# Designing a nanobody against invasion associated locus B

Our target is invasion associated locus B from Rhodobacterales, possibly a single domain of it: MGLKSRLLALCLCLAAPAVAQAQDALWPVYVQDNPTRCWIVSTPTDTVASRDGQDVSDNISRDEVLLFVSFWPEDGRVGEISYTGGYQFAVGSTVSLVVGSLAVEMFTEGPMSWAGSPEDDARIIAAMRDGSEVVVTATSTRGTEVADTFNPQGFALAMDDAQVRCAP

Our starting nanobody, numbered sequentially along its chain: QVQLQESGGGLVQAGGSLRLSCAGSGRMSSVLSMAWFRQAPGKEREFVSSILMGSGNAVYRDSVKGRFTIARDNAANAVYLQMNSLKPEDTAVYYCAALLLPDLERYWGQGTQVTVSS

Folding the sequences together gives this model.
């Protein structure tokens, strides 16, 4: 006896192409021409701030907080890490970037910081490609210590895209 | 080289809602992020929320998380701030700002007043 079945129904069709994939876009790629420049950029997924041992995370004044990898192939700079905490760093201070087992001390000027060598840039990038979370810790001119956490999900794909678009 | 115009401010009772809008013009294709800041009388301007225009990722100051939502409309060159559960402490002039590539130059709107009465 034939079975019934044809059901079915189920429609799954979800063509769900998904996607928009907005969750996977934590590291958008930006490209400009003439001259050619690329950036990949993210914002923190968590922030903790303290002053004199007290949690002041809701009482800090800051602008946008960004972690970048920048590509300026016509200047020979491909894969340069920089970070802004959205506030002025304490004079004479450095920024601590920890990713996996790697710790890098970054130089500061005003609200911006840099790893200071291509070798450190490359080590940070490699650790982020491997999926390690980044924690960046710095101190403001007001003595507030701030730690920003960045999620590396999607970073490797964004790096691949930027390296192709901004190849030398 | 962008111009920003805020709207949607006003007077509202505590617990109420407002939706701020910021319309941009000019070199909007160079905008990396849009943000809302606010300044109460006698206080420093403070960050409220930002959104990356390329991805829609948003960041909020802790005191507004869960109450405020930033959204973008790239077709209209606009961002919005939906403000729910408003408190008297939210009373301020709210400014829209744009951060532009490549030099991270910031442009400001003129501000819109939000007043929350108890």
């Amino acid at each position: 006896m034939g079975l019934k079945s044809r059901l079915l129904a189920l429609c799954l069709c979800l063509a769900a192409p998904a996607v928009a994939q907005a969750q996977d876009a934590l590291w958008p790629v930006y490209v400009q021409d003439n001259p050619t420049r690329c950036w990949i950029v993210s914002t923190p997924t968590d922030t903790v701030a303290s002053r004199d041992g007290q949690d002041v995370s809701d009482n800090i004044s800051r602008d946008e907080v960004l972690l970048f990898v920048s590509f300026w192939p016509e200047d020979g700079r491909v894969g340069e890490i920089s970070y802004t905490g959205g506030y002025q760093f304490a004079v004479g201070s450095t920024v601590s970037l920890v990713v996996g087992s790697l710790a890098v001390e970054m130089f500061t000027e005003g609200p911006m910081s840099w790893a200071g060598s291509p070798e450190d840039d490359a080590r940070i990038i490699a650790a982020m490609r491997d999926g390690s979370e980044v924690v960046v810790t710095a101190t403001s001119t007001r003595g507030t210590e701030v730690a920003d956490t960045f999620n590396p999900q999607g970073f490797a794909l964004a790096m691949d895209d930027a390296q192709v678009r901004c190849a030398p | 080289q962008v111009q920003l115009q805020e709207s949607g401010g006003g007077l509202v009772q505590a617990g109420g809602s407002l939706r701020l809008s910021c319309a941009g013009s000019g070199r909007m294709s160079s905008v990396l992020s849009m943000a809302w800041f606010r300044q109460a009388p006698g206080k420093e301007r403070e960050f409220v929320s930002s959104i990356l225009m390329g991805s829609g990722n948003a960041v909020y100051r802790d005191s507004v998380k869960g109450r405020f939502t930033i959204a973008r409309d790239n077709a209209a060159n606009a961002v919005y701030l939906q403000m729910n559960s408003l408190k008297p402490e939210d009373t301020a002039v709210y400014y829209c700002a744009a951060l532009l590539l490549p030099d991270l130059e910031r442009y400001w709107g003129q501000g819109t007043q939000v007043t929350v009465s108890s």

Every structure and every change in binding here is a computed prediction, unconfirmed by experiment.

## Step 1: L99H

We begin in CDR3 with L99H, which ranks lower than the starting design. The leucine rests against target E64, while the histidine variant has no reliable pose. A polar ring may be a poor substitute for that aliphatic contact.

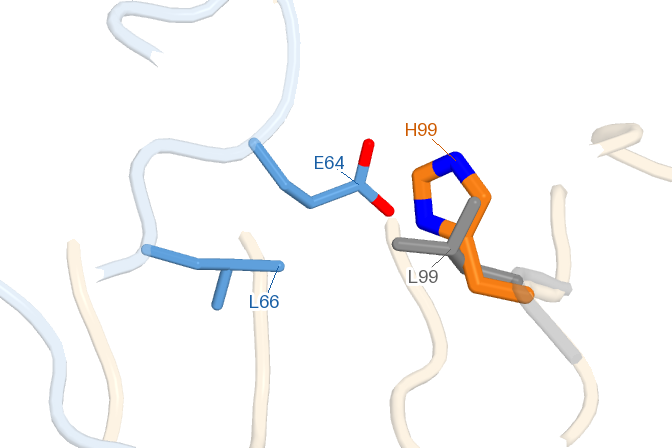
L99H is overlaid on the earlier pose near target E64 and L66, with the old side chain gray, the new one orange and target residues blue. These views use one predicted model apiece and draw its polar contacts as dashes; a bond that most other predictions lack is treated as absent in the text.

## Step 2: P102I + L104F

Two more CDR3 mutations, P102I + L104F, are predicted to be very harmful. Originally, P102 lies against target W39 and L104 against target F68; now the model cannot place the binder with confidence. Losing proline's rigidity or crowding in a ring could each be responsible.

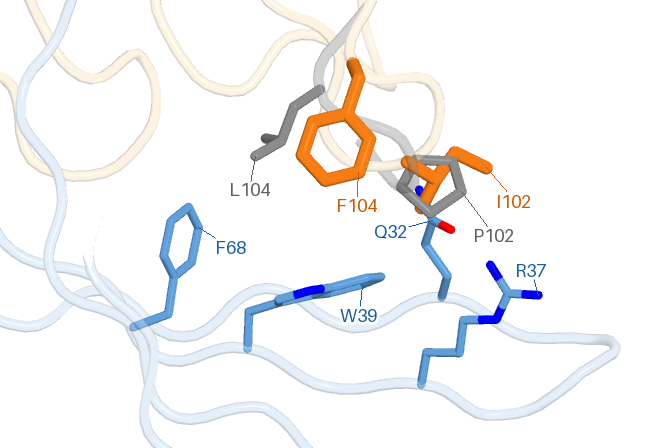
P102I + L104F is overlaid on the earlier pose beside target W39 and F68.

## Step 3: G54A

In CDR2, G54A ranks far higher and becomes the incumbent, our best design so far. Glycine offers target Y30 only a backbone hydrogen bond. Alanine keeps that bond and also packs against the tyrosine, while binder L101 gains a backbone hydrogen bond to target Q32. One methyl group plausibly fills a gap and steadies the loop.

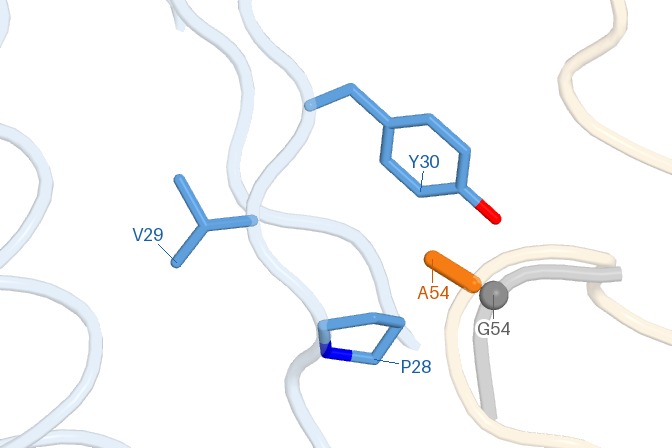
G54A is shown with target P28, V29 and Y30.

## Step 4: N57Q + L104G

With N57Q + L104G, the design ranks much lower. In CDR2, the longer amide trades a hydrogen bond to the backbone of target A25 for bonds to target L26 and S42. Glycine at 104, however, gives up the leucine's contacts with target F68 and M112. Some packing appears elsewhere, but binder L32 leaves target F68 and binder A54 leaves target Y30. The gains apparently cannot cover these losses.

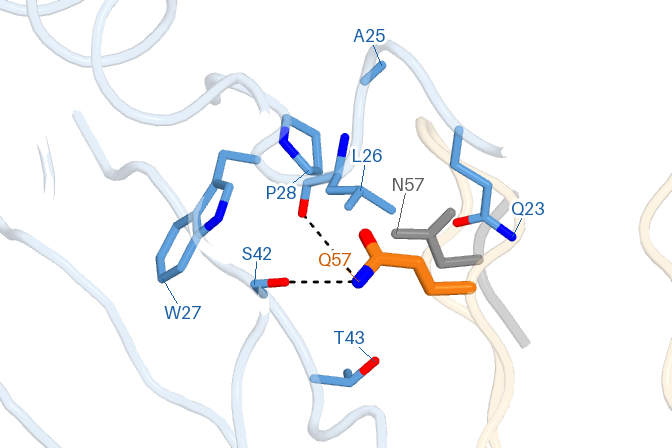
N57Q is shown near target A25, L26 and S42.

## Step 5: M53W + R106K

M53W + R106K is predicted to be helpful, and we carry both forward. In CDR2, M53 only grazes target Y30, whereas W53 makes a backbone hydrogen bond to it. In CDR3, lysine keeps arginine's salt bridges to target D63 and E64, though not its packing on D63. Target E64 also gains contact with framework F37 and loses a hydrogen bond to binder S33. We cannot tell which mutation deserves the credit.

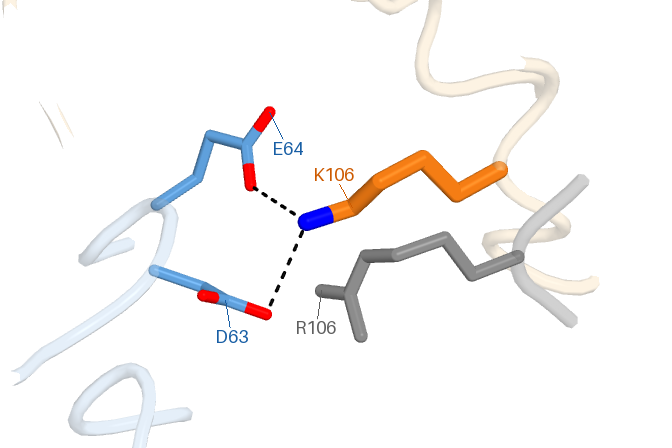
R106K is shown with target D63 and E64.

## Step 6: R27Y + L101T

Next comes R27Y + L101T, which ranks far below the incumbent and yields no dependable pose. R27 in CDR1 has no lasting target contact to lose, but L101 in CDR3 lies against target Y30 and W39. The short, polar threonine is the likelier culprit, since it would cover those rings poorly.

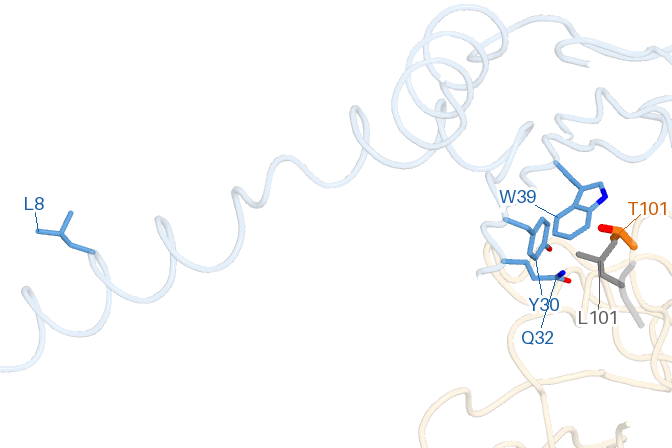
L101T is shown near target Y30, Q32 and W39.

## Step 7: S29Q + L52G

The prediction for S29Q + L52G is strongly harmful, and the pose is again uncertain. S29 in CDR1 makes no stable contact, while L52 in CDR2 packs against target P28 and T43. Glycine removes that side chain and may loosen the loop, although we never see its effect alone.

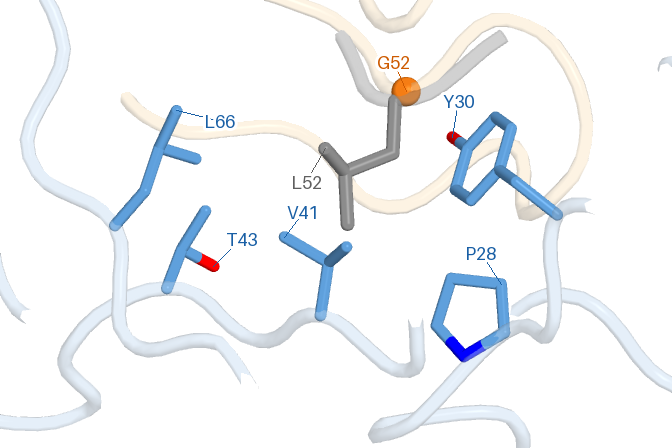
L52G is overlaid on the earlier pose near target P28, V41 and T43.

## Step 8: L104A + E105F

Back in CDR3, L104A + E105F ranks much lower, with no trustworthy placement. E105 has no persistent partner on the target, but alanine is probably too short to replace leucine against target F68 and M112. Larger and smaller residues at 104 have now both accompanied a drop, always alongside a second mutation.

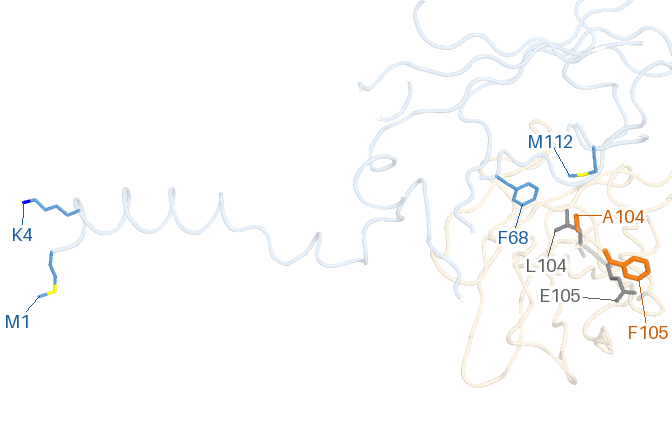
L104A + E105F is shown with target F68 and M112.

## Step 9: L101M

L101M looks conservative, yet is predicted to be very harmful. Methionine retains target W39 and reaches target F68, but loses leucine's packing on target Y30 and the backbone hydrogen bond to target Q32. This suggests that leucine's branched shape matters as well as its hydrophobicity.

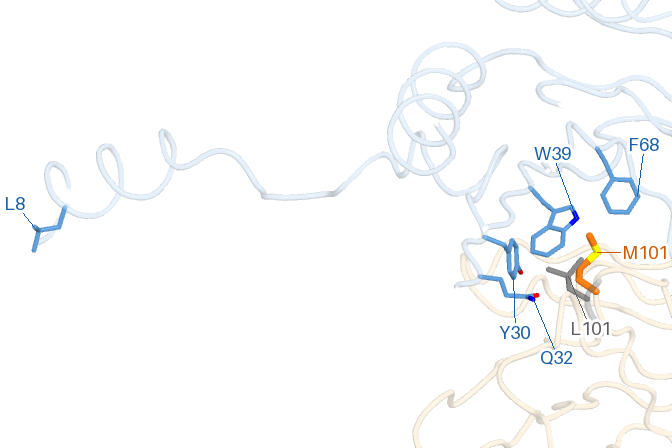
L101M is shown among target Y30, Q32, W39 and F68.

## Step 10: A35V + A54T

Together, A35V + A54T rank far lower. In CDR1, valine turns a marginal contact with target E64 into packing, while binder F37 loses its own contact there. T54 still touches target Y30, but both it and binder W53 lose their backbone hydrogen bonds to that residue. Threonine's branching next to the backbone may distort the loop.

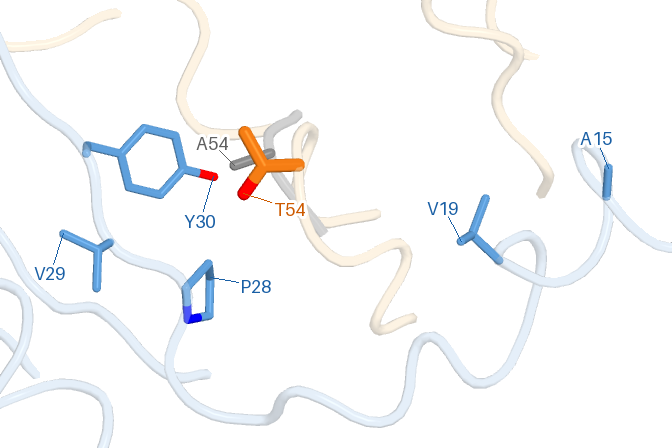
A54T is shown beside target P28, V29 and Y30.

## Step 11: S55F

On its own, S55F in CDR2 is predicted to do substantial harm. Serine touches target P28, and phenylalanine extends that contact to target V29 and Y30. Despite further gains elsewhere, binder W53 loses its backbone bond to target Y30, binder L32 leaves target V41, and binder F37 leaves target E64. The ring seems to win its contacts by displacing more useful ones.

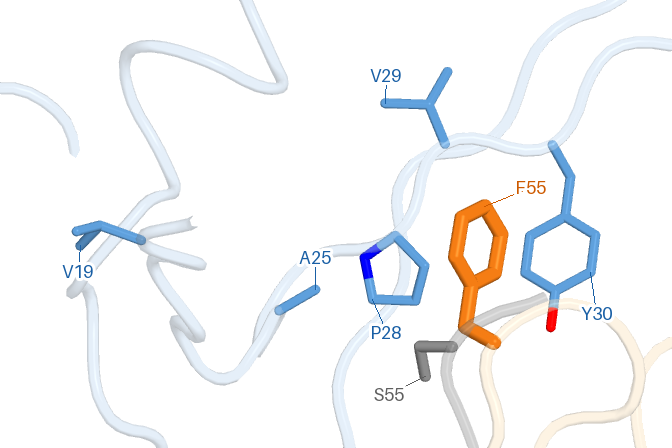
S55F is shown with target P28, V29 and Y30.

## Step 12: S30V + L99M

S30V + L99M also ranks much lower. Position 30 in CDR1 merely brushes target Q32 before and after, and methionine, like leucine, packs on target E64. That glutamate gains binder S33 and S50 as partners and loses binder F37. These modest shifts do not explain so large a drop.

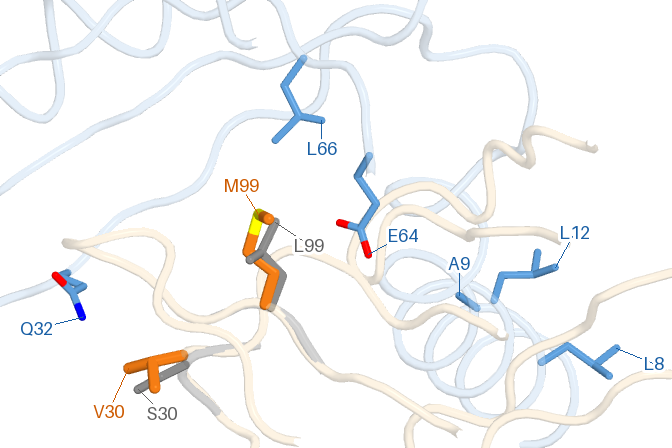
S30V + L99M is shown near target Q32, E64 and L66.

## Step 13: L99M + P102A

When we try L99M + P102A, the design ranks far lower and has no convincing pose. The original residues contact target E64 and W39, respectively. Both variants lacking P102 lose a clear pose, hinting that proline shapes CDR3, but L99M has also appeared in a steep drop without it.

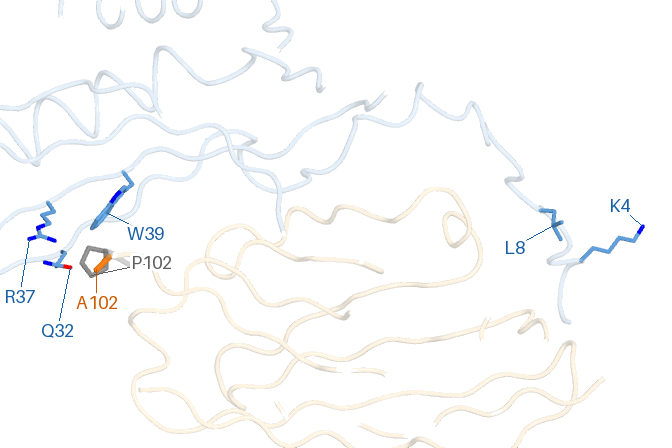
P102A is shown near target R37 and W39.

## Step 14: A54W + N57H

In CDR2, A54W + N57H is predicted to be severely harmful. Histidine, like the incumbent's asparagine, only skims target A25, L26 and T43. Tryptophan keeps the packing on target Y30, but the backbone hydrogen bonds from binder positions 53 and 54 both disappear. Its bulk probably holds the loop away.

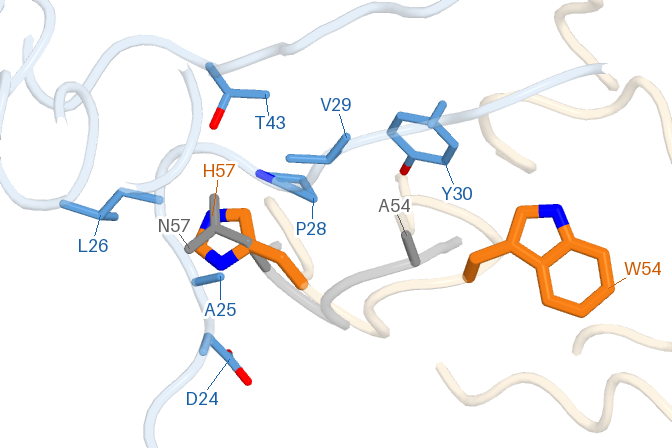
A54W + N57H is shown near target A25, L26, Y30 and T43.

## Step 15: S30L + S55Y

The pair S30L + S55Y ranks far below the incumbent. Leucine, like serine, hardly reaches target Q32. Tyrosine adds target A25 and Y30 to serine's contact with P28, and hydrogen bonds to the backbone of target V29. Yet binder W53 loses its bond to target Y30, as it does with phenylalanine, which suggests that rings at 55 disturb the loop.

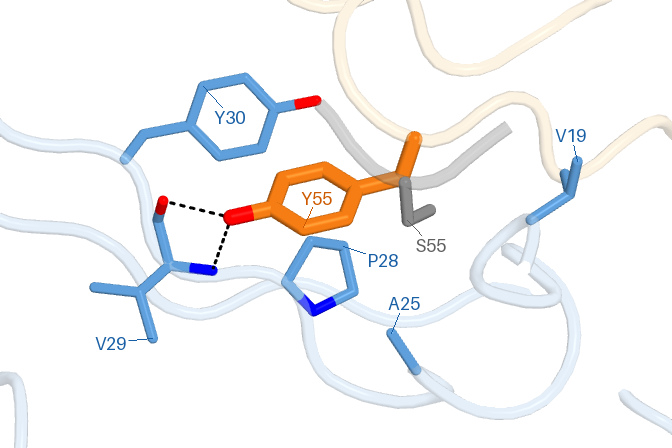
S55Y is shown with target A25, P28, V29 and Y30.

## Step 16: A54N + S55G

A54N + S55G ranks higher and becomes the incumbent. Asparagine preserves alanine's packing and backbone bond with target Y30, and adds a hydrogen bond to the backbone of target V29. Glycine reduces serine's contact with target P28 to a light touch, while binder L52 gains target V41. Both new residues suit tight turns, so they may act together; neither is tested alone.

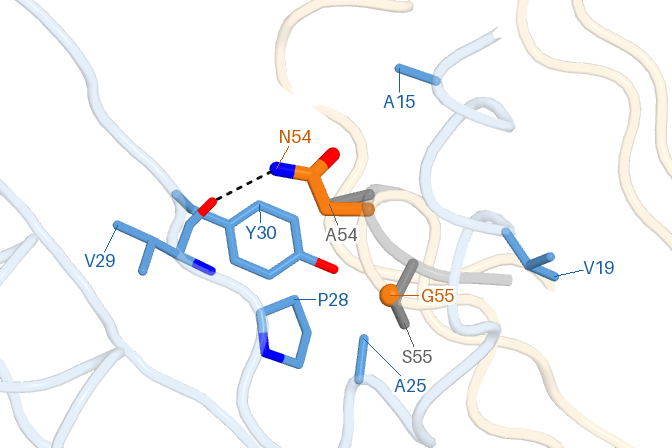
A54N + S55G is shown beside target P28, V29 and Y30.

## Step 17: L32Y

In CDR1, L32Y is predicted to be very harmful. The leucine nestles among target Y30, V41 and F68 and makes a backbone hydrogen bond to Y30. With tyrosine, no reliable pose emerges, perhaps because this hydrophobic patch has no room for the ring and its hydroxyl.

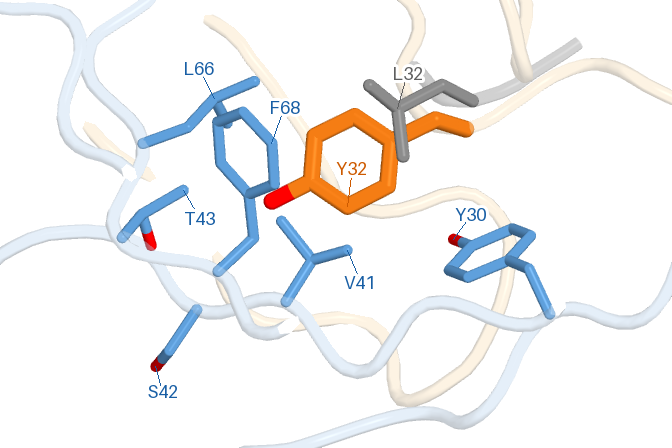
L32Y is shown among target Y30, V41 and F68.

## What this target wants

The best design comes from step 16. It carries M53W + G54N + S55G + R106K relative to the start, ranks far higher, and has a confidently predicted interface.

Its sequence is: QVQLQESGGGLVQAGGSLRLSCAGSGRMSSVLSMAWFRQAPGKEREFVSSILWNGGNAVYRDSVKGRFTIARDNAANAVYLQMNSLKPEDTAVYYCAALLLPDLEKYWGQGTQVTVSS

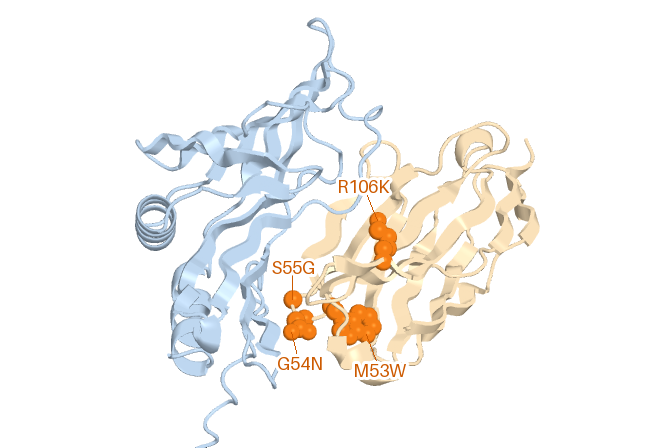
The final complex shows the target in pale blue, the binder in pale orange and the mutated side chains as orange spheres.

The predictions favor a binder anchored on the target strand around Y30. Binder positions 32, 53 and 54 all make backbone hydrogen bonds to that tyrosine. Position 54 does well with alanine, or with asparagine beside glycine at 55, and W53 supplies its bond in the design that also introduces K106.

Around this anchor, the predictions favor keeping leucines: binder L32 against target Y30, V41 and F68, L52 against P28, V41 and T43, L101 against Y30 and W39, and L104 against F68 and M112. Binder L99 on target E64 and P102 on target W39 also appear worth keeping. The evidence is most direct at 32, 99 and 101, where single mutations rank lower.

Both positively charged residues tried at binder position 106 pair with target D63 and E64. The framework adds a salt bridge from E44 to target R142 and hydrogen bonds from positions 61 to 63 to target D58, though no step tests these.

The predictions argue against rings at 32 or 55 and against shrinking the contacting leucines, and less directly against threonine or tryptophan at 54. Extra contacts appear to be a poor trade when they cost the backbone bonds to target Y30.